# A nanobody on the helix and loops of a bacterial antitoxin

The surface this nanobody covers on its target, a bacterial antitoxin, centers on a helix bearing a phenylalanine and a glutamate. On one side, loops offer basic side chains and backbone groups available for hydrogen bonding. Nearby, a methionine and a tyrosine extend the nonpolar surface.

Target sequence: MAPGQGVKPMKWIEADPEHLGGKPRVTGTRISIAFLLESLGAGMTIPEIVGAYATLTEEAVRGALEELAHSKELAASG

Starting nanobody: QVQLQESGGGLVQAGGSLRLSCAASGNTDGLGRFGWYRQAPGKERELVASILFVSHTRYADSVKGRFTISRDNAKNTVYLQMNSLKPEDTAVYYCAAVDVSSSKPRFYRPSGYDYWGQGTQVTVSS

Co-folded model of the target and the binder:
């Protein structure tokens, strides 16, 4: 699904409005973006986080962080 | 869902040791952070120690060098080894946990924990 399709959904951040109230998580995992960010804030490196959570890959973590950094919804909270 | 049960509290003389256990049961495979908190009468609940997964630990300044948190995933149990106990360590000790799917972790603040045990009393006499 290349850039240029109508609305561009996030590849690495998934929100499912049907179950968790649309709370964002890493695609294909139960790991919330909030928990990922707190783990980084607590001093874990990306390799440590990937090693701690078998469903994560470095690509997914890095991809989620890049998408988050460009997300207008996170920047517009408040 | 998840239940946490503390054990190992009791009465001990100053300078003594206790080991607290927190057994987790239910759907425990998503628990990513555990903490031990304590509350003395008339005081706010305060962080004692936390462990993120099995390796990233944090301690309150008042317990550094005396207390050690550890986690045994095979037993779904978190421990608090308390050495060189002092009367000011007297409190109810609570185990708490955060699920990896939590929408509002707040590092070490009690409001950021999804699950809490019922507490175990530790009393240190002089």

All structures and binding outcomes described here come from computation, not measurement. Residues are numbered sequentially along each chain, without an antibody numbering scheme.

Of the binder's three recognition loops, CDR3 makes most of the starting contacts. Its V100 lies against target I31, F35 and Y53, its D99 pairs with target R30, and its P105 and F107 rest on the helix. CDR2 covers the region around target M44, while CDR1 reaches target E38. Each mutant is compared with the parent sequence, the best design up to that point.

## R to K at position 33 and F to R at position 107

This mutant is predicted to be strongly deleterious and is dropped. In the parent sequence, binder R33 in CDR1 forms a salt bridge with target E38, and binder F107 lies against target E38 and G41. Lysine keeps the charge with a shorter reach, while arginine replaces an aromatic ring with a charged group. The mutant cannot be placed reliably on the target, so neither substitution can be singled out.

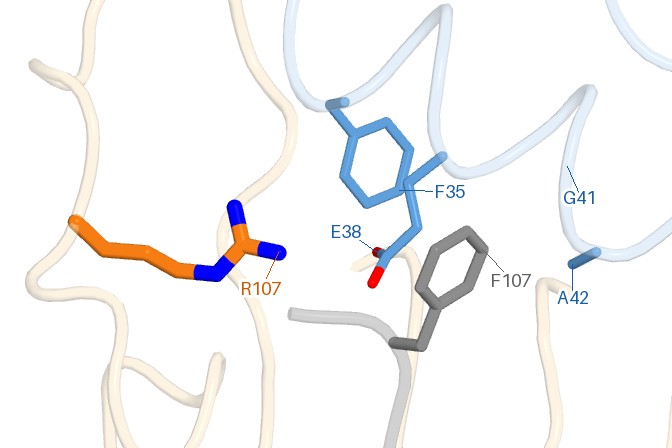
F to R at position 107, overlaid on the parent's pose, with the old side chain in gray, the new one in orange and target F35, E38, G41 and A42 in blue. Dashes in these pictures mark polar contacts in a single prediction; only those that persist from model to model count as bonds in the text.

## R to A at position 33 and S to Q at position 103

The modelled interface improves greatly, and both substitutions enter the parent sequence. Binder A33 gives up the salt bridge and only grazes target F35, while Q103 in CDR3 lies against target K23 as serine did.

Elsewhere, binder P105 and F107 gain contact with target F35, and F107 also reaches target S39. Binder V98 loses its packing against target F35, and F107 loses a backbone hydrogen bond to target E38. Removing the bulky arginine may let CDR3 settle onto the helix, although the contribution of glutamine cannot be separated.

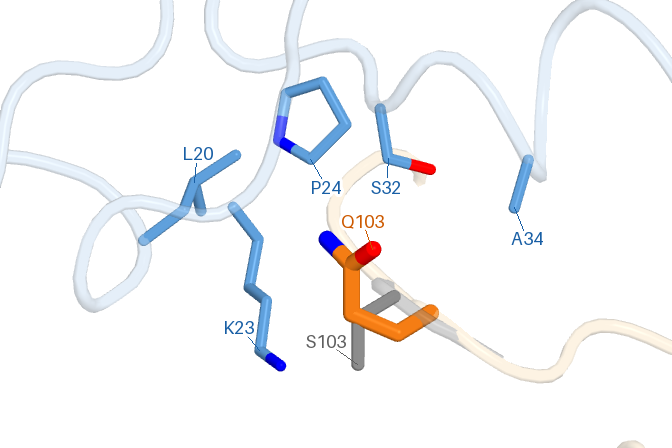
S to Q at position 103, with target L20, K23, P24, S32 and A34.

## H to V at position 56 and F to P at position 107

A large predicted loss leaves the parent sequence unchanged. Binder H56, in CDR2, hydrogen-bonds to the backbone of target A42 and touches target G43 and M44; valine offers only packing against A42 and M44. At position 107, proline retains target E38 but loses F35 and S39, although binder V98 regains target F35. Reduced coverage of the helix is a plausible cause, but either substitution may contribute.

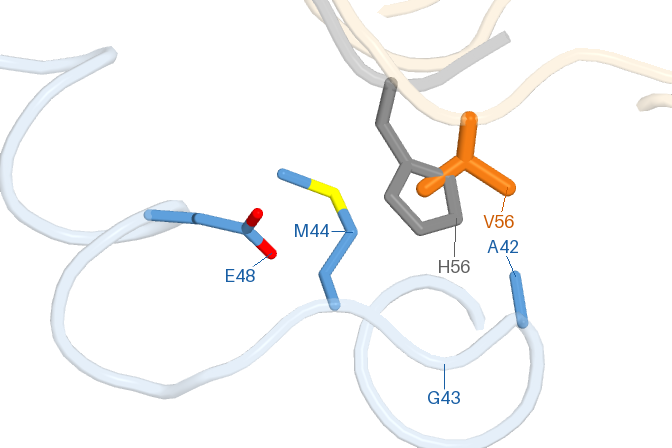
H to V at position 56, beside target A42, G43, M44 and E48.

## G to F at position 32

This substitution is expected to hurt severely and is not kept. Binder G32, in CDR1, makes only glancing contact with target F35 and Y53, and the mutant has no dependable bound model. Despite these aromatic neighbors, there is probably too little room for another ring, or the loop may need the conformational freedom of glycine.

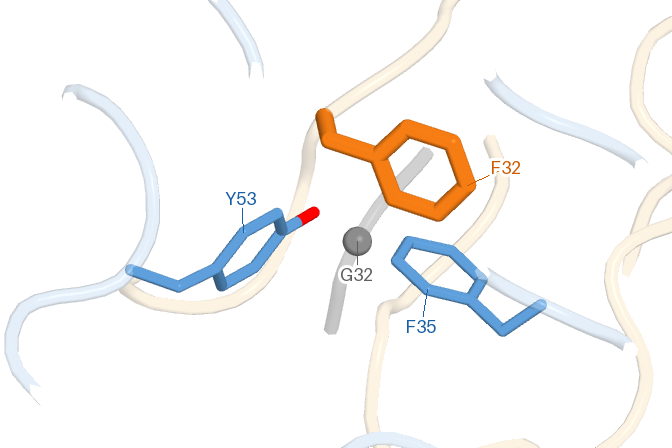
G to F at position 32, near target F35 and Y53.

## S to I at position 101 and Y to V at position 108

The pair is computed to be highly unfavorable, and the parent sequence stands. Binder S101 touches and hydrogen-bonds to target R30, whereas isoleucine, lacking a hydroxyl, rests against target L20. The salt bridge from binder D99 to target R30 also disappears. At position 108, valine loses the tyrosine's contact with target A42. Binder V98 regains target F35, apparently too little to offset the combined loss of polar links and packing.

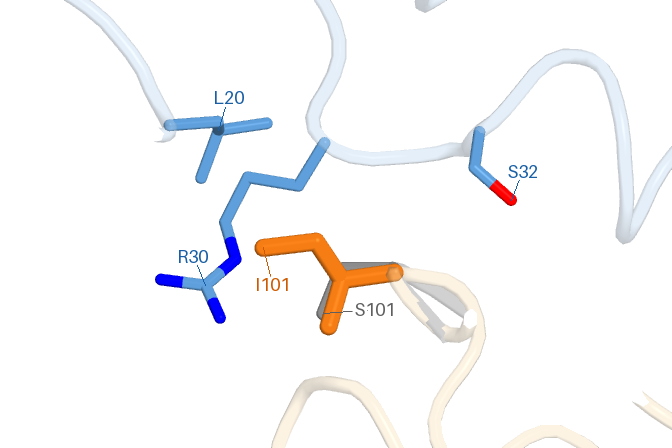
S to I at position 101, with target L20, R30 and S32.

## S to V at position 55

The substitution is predicted to be neutral and is not adopted. Binder S55, in CDR2, has no persistent contact with the target, and valine merely brushes target M44. The position seems too peripheral for added nonpolar surface to matter.

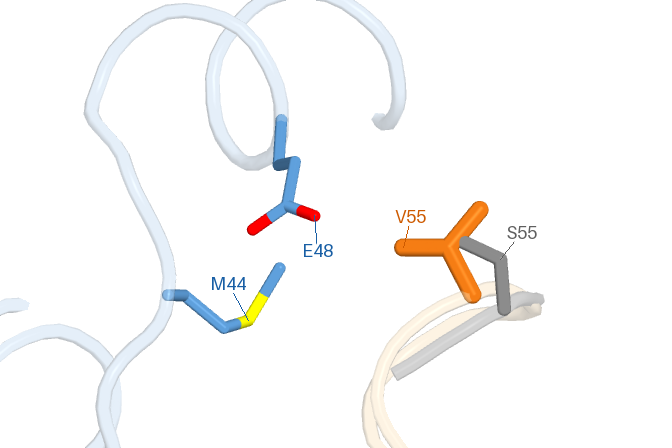
S to V at position 55, near target M44 and E48.

## H to L at position 56

The modelled interface fares about the same, so histidine stays. Leucine gives up the hydrogen bond to the backbone of target A42 but lies against target A42, G43 and M44. Nonpolar packing apparently compensates for the polar contact, which suggests that this hydrogen bond is replaceable.

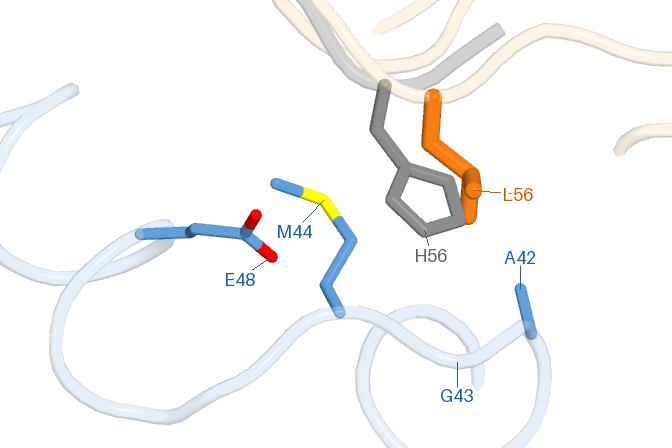
H to L at position 56, beside target A42, G43, M44 and E48.

## V to A at position 100 and P to G at position 105

This mutant is discarded after a large predicted loss. In the parent sequence, binder V100 nestles among target I31, F35 and Y53, and binder P105 covers target A34, F35 and E38. Both substitutions remove nonpolar surface, and glycine also frees a backbone that proline restrains. Either effect could unsettle CDR3, but no reliable complex emerges to show how.

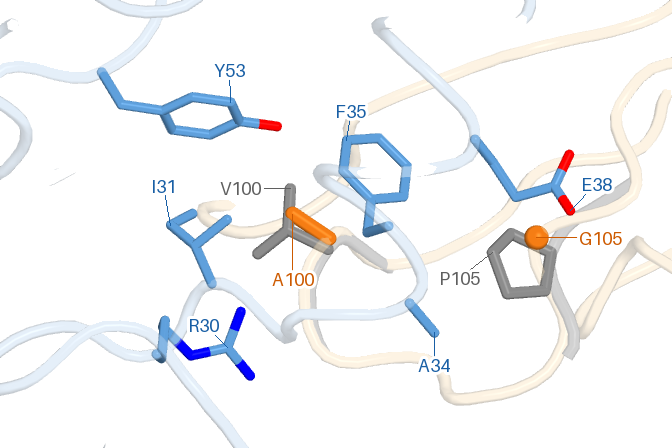
V to A at position 100 and P to G at position 105, with target R30, I31, A34, F35, E38 and Y53.

## L to I at position 52 and V to I at position 98

Together these substitutions are predicted to be beneficial, and both are carried forward. Binder I52, in CDR2, contacts target M44 as leucine did. In CDR3, I98 packs against target F35, which valine scarcely reached, and binder V100 gains contact with target R30. The extra carbon at position 98 may fill a small gap, though neither substitution is tested alone.

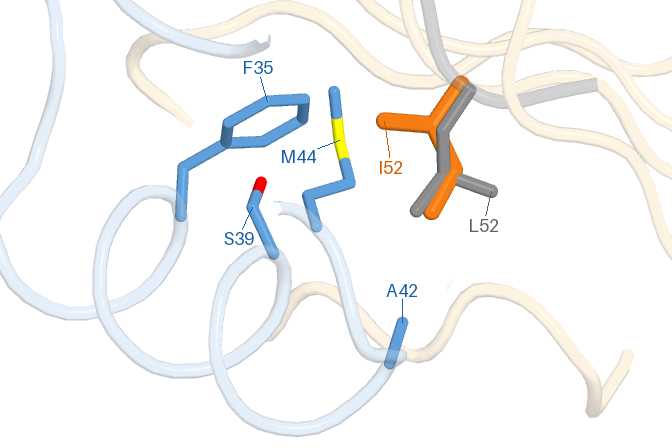
L to I at position 52, with target F35, S39, A42 and M44.

## P to W at position 105 and F to M at position 107

The modelled interface deteriorates sharply, and neither substitution is retained. Binder P105 and F107 together cover target A34, F35, E38, S39 and A42, whereas the mutant finds no convincing placement. Tryptophan may be too large for the proline site, and flexible methionine may be a poor stand-in for a flat ring.

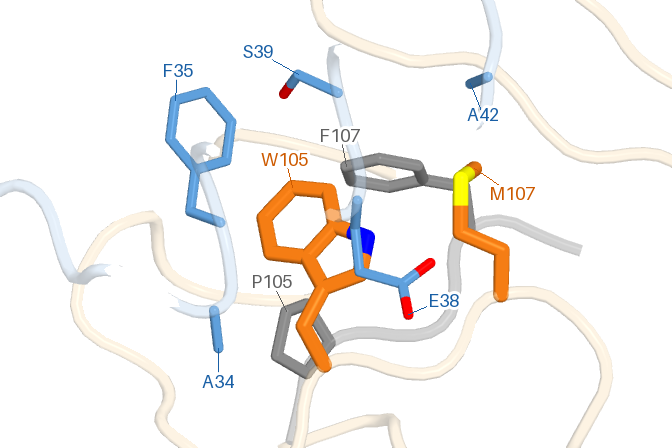
P to W at position 105 and F to M at position 107, along target A34, F35, E38, S39 and A42.

## I to L at position 98 and S to R at position 102

This pair is computed to be unfavorable and is set aside. Binder L98 still meets target F35, and R102 preserves the backbone hydrogen bond to target S32, so the contacts do not explain the result. Altered branching at position 98 and added positive charge near a basic part of the target are both possible causes.

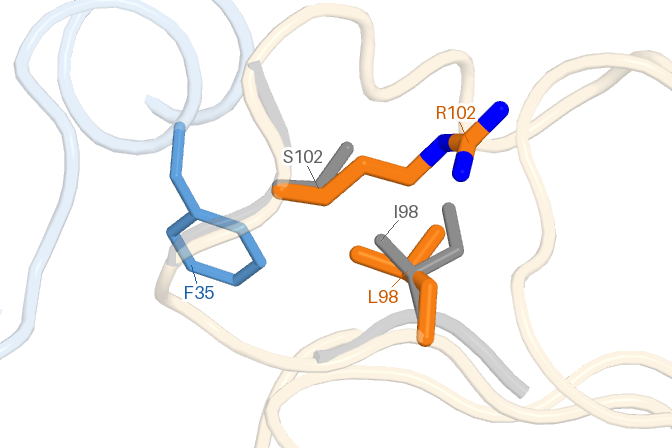
I to L at position 98 and S to R at position 102, with target F35.

## G to R at position 32 and F to G at position 107

The mutant is predicted to be strongly deleterious, and the parent sequence is kept. Arginine introduces bulk and charge where binder G32 just skims target F35. Glycine at position 107 removes the ring that spans target F35, E38, S39 and A42. The bound arrangement is uncertain, so crowding at one site and lost packing at the other remain inferences.

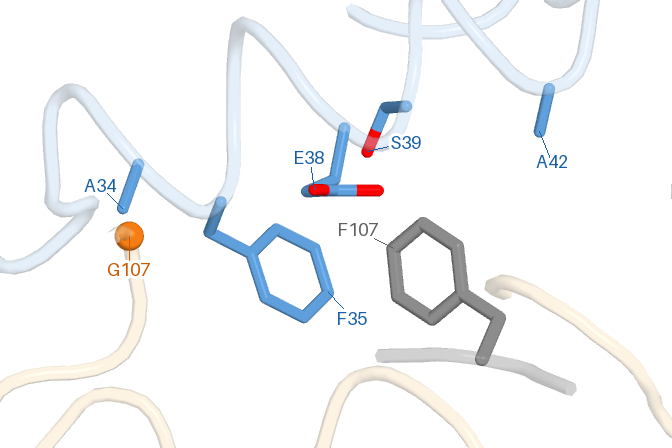
F to G at position 107, overlaid on the parent's pose beside target A34, F35, E38, S39 and A42.

## A to L at position 33 and V to L at position 100

These substitutions are expected to hurt greatly and go no further. Binder A33 lies at the edge of target F35. Binder V100 fits among target R30, I31, F35 and Y53 while its backbone hydrogen-bonds to target S32. The mutant yields no trustworthy pose, but leucine at either position might overfill the space around target F35.

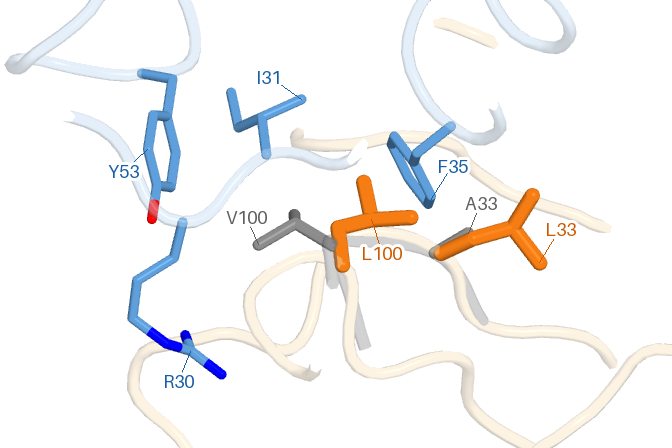
A to L at position 33 and V to L at position 100, overlaid on the parent's pose with target R30, I31, F35 and Y53.

## P to Y at position 105

A large predicted loss follows, so proline remains. Tyrosine keeps contact with target A34 and E38 but loses target F35, and binder V100 no longer packs against target R30. This lone substitution suggests that the compact proline ring both fits the helix and holds the rest of CDR3 in shape.

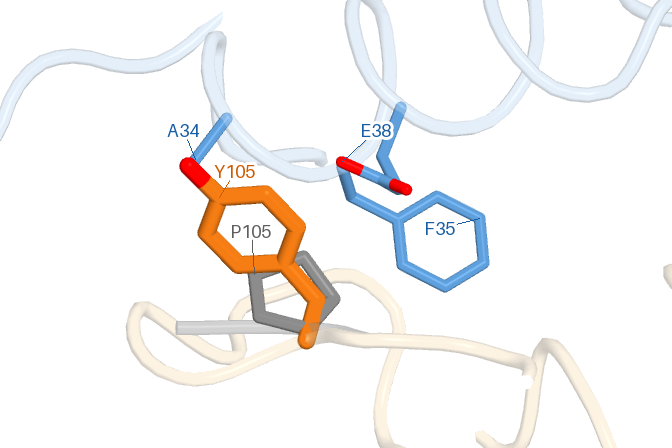
P to Y at position 105, with target A34, F35 and E38.

## F to G at position 53

The substitution is computed to be favorable and joins the parent sequence. Binder F53, in CDR2, touches target F35, M44, I49, A52 and Y53. Glycine surrenders that side-chain packing, but binder G53 and G32 both gain backbone hydrogen bonds to target Y53. The ring may have kept the target tyrosine from reaching the binder's backbone, a reminder that extensive contact need not mean the best fit.

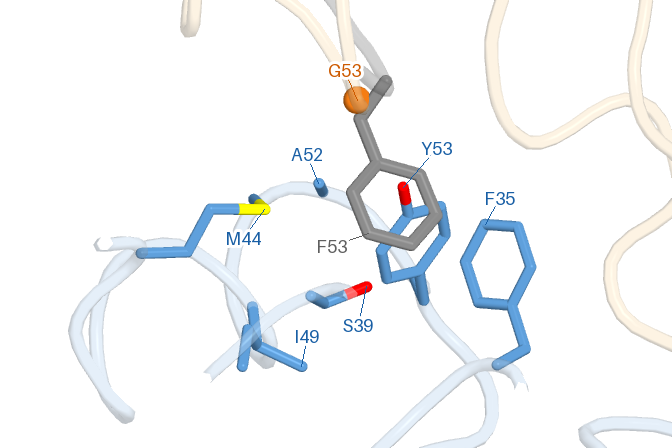
F to G at position 53, among target F35, S39, M44, I49, A52 and Y53.

## I to F at position 52 and V to S at position 100

The modelled interface deteriorates, and the mutant is not adopted. Binder S100 preserves the backbone hydrogen bonds to target S32 and contact with target F35, but loses target R30, I31 and Y53. Binder D99 and S101 also let go of target R30.

Meanwhile, binder F52 reaches target A42 as well as M44. Binder F107 gains a backbone hydrogen bond to target E38, and binder Y108 bonds to the backbone of target A42. These additions seem insufficient to offset the losses around target R30, although the substitutions are not tested separately.

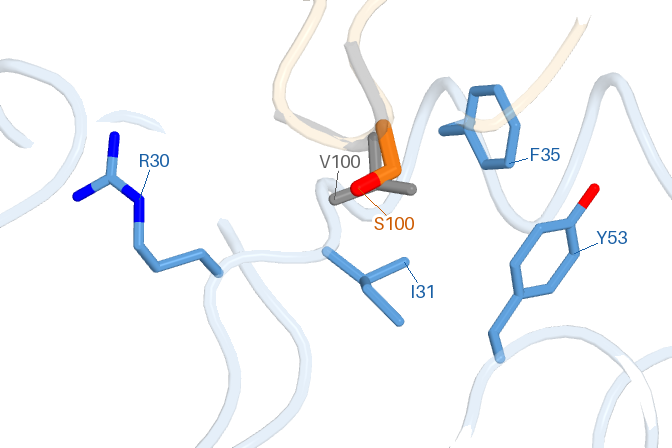
V to S at position 100, with target R30, I31, F35 and Y53.

## The resulting design

The best design carries R to A at position 33, L to I at position 52, F to G at position 53, V to I at position 98 and S to Q at position 103. It shows a large predicted gain over the start, and its interface is modelled with confidence.

Final sequence: QVQLQESGGGLVQAGGSLRLSCAASGNTDGLGAFGWYRQAPGKERELVASIIGVSHTRYADSVKGRFTISRDNAKNTVYLQMNSLKPEDTAVYYCAAIDVSSQKPRFYRPSGYDYWGQGTQVTVSS

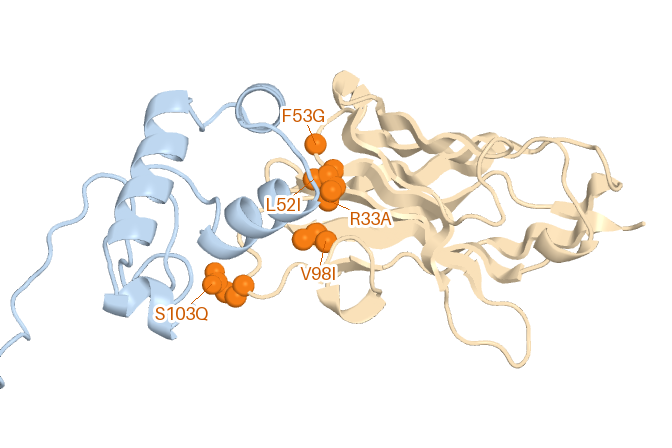
The whole final complex, with the target in pale blue, the binder in pale orange and side chains that differ from the start as orange spheres.

## What this target wants from a binder

The predictions favor closely fitted nonpolar side chains around target F35: isoleucine at binder position 98, valine at 100, proline at 105 and phenylalanine at 107. Beside this core they favor polar partners, with binder D99 and S101 engaging target R30 and the backbone at positions 100 and 102 bonding to target S32. Binder Q103 rests against target K23.

Small residues are preferred at binder positions 32, 33 and 53, where the glycines offer their backbones to target Y53. Near target M44, isoleucine suits binder position 52, histidine or leucine serves at 56, and serine or valine is tolerated at 55.

The models argue against bulk at binder positions 32 and 105. From paired substitutions, and so with less certainty, they also discourage enlarging A33, replacing V100 or F107, and disrupting the polar contacts with target R30.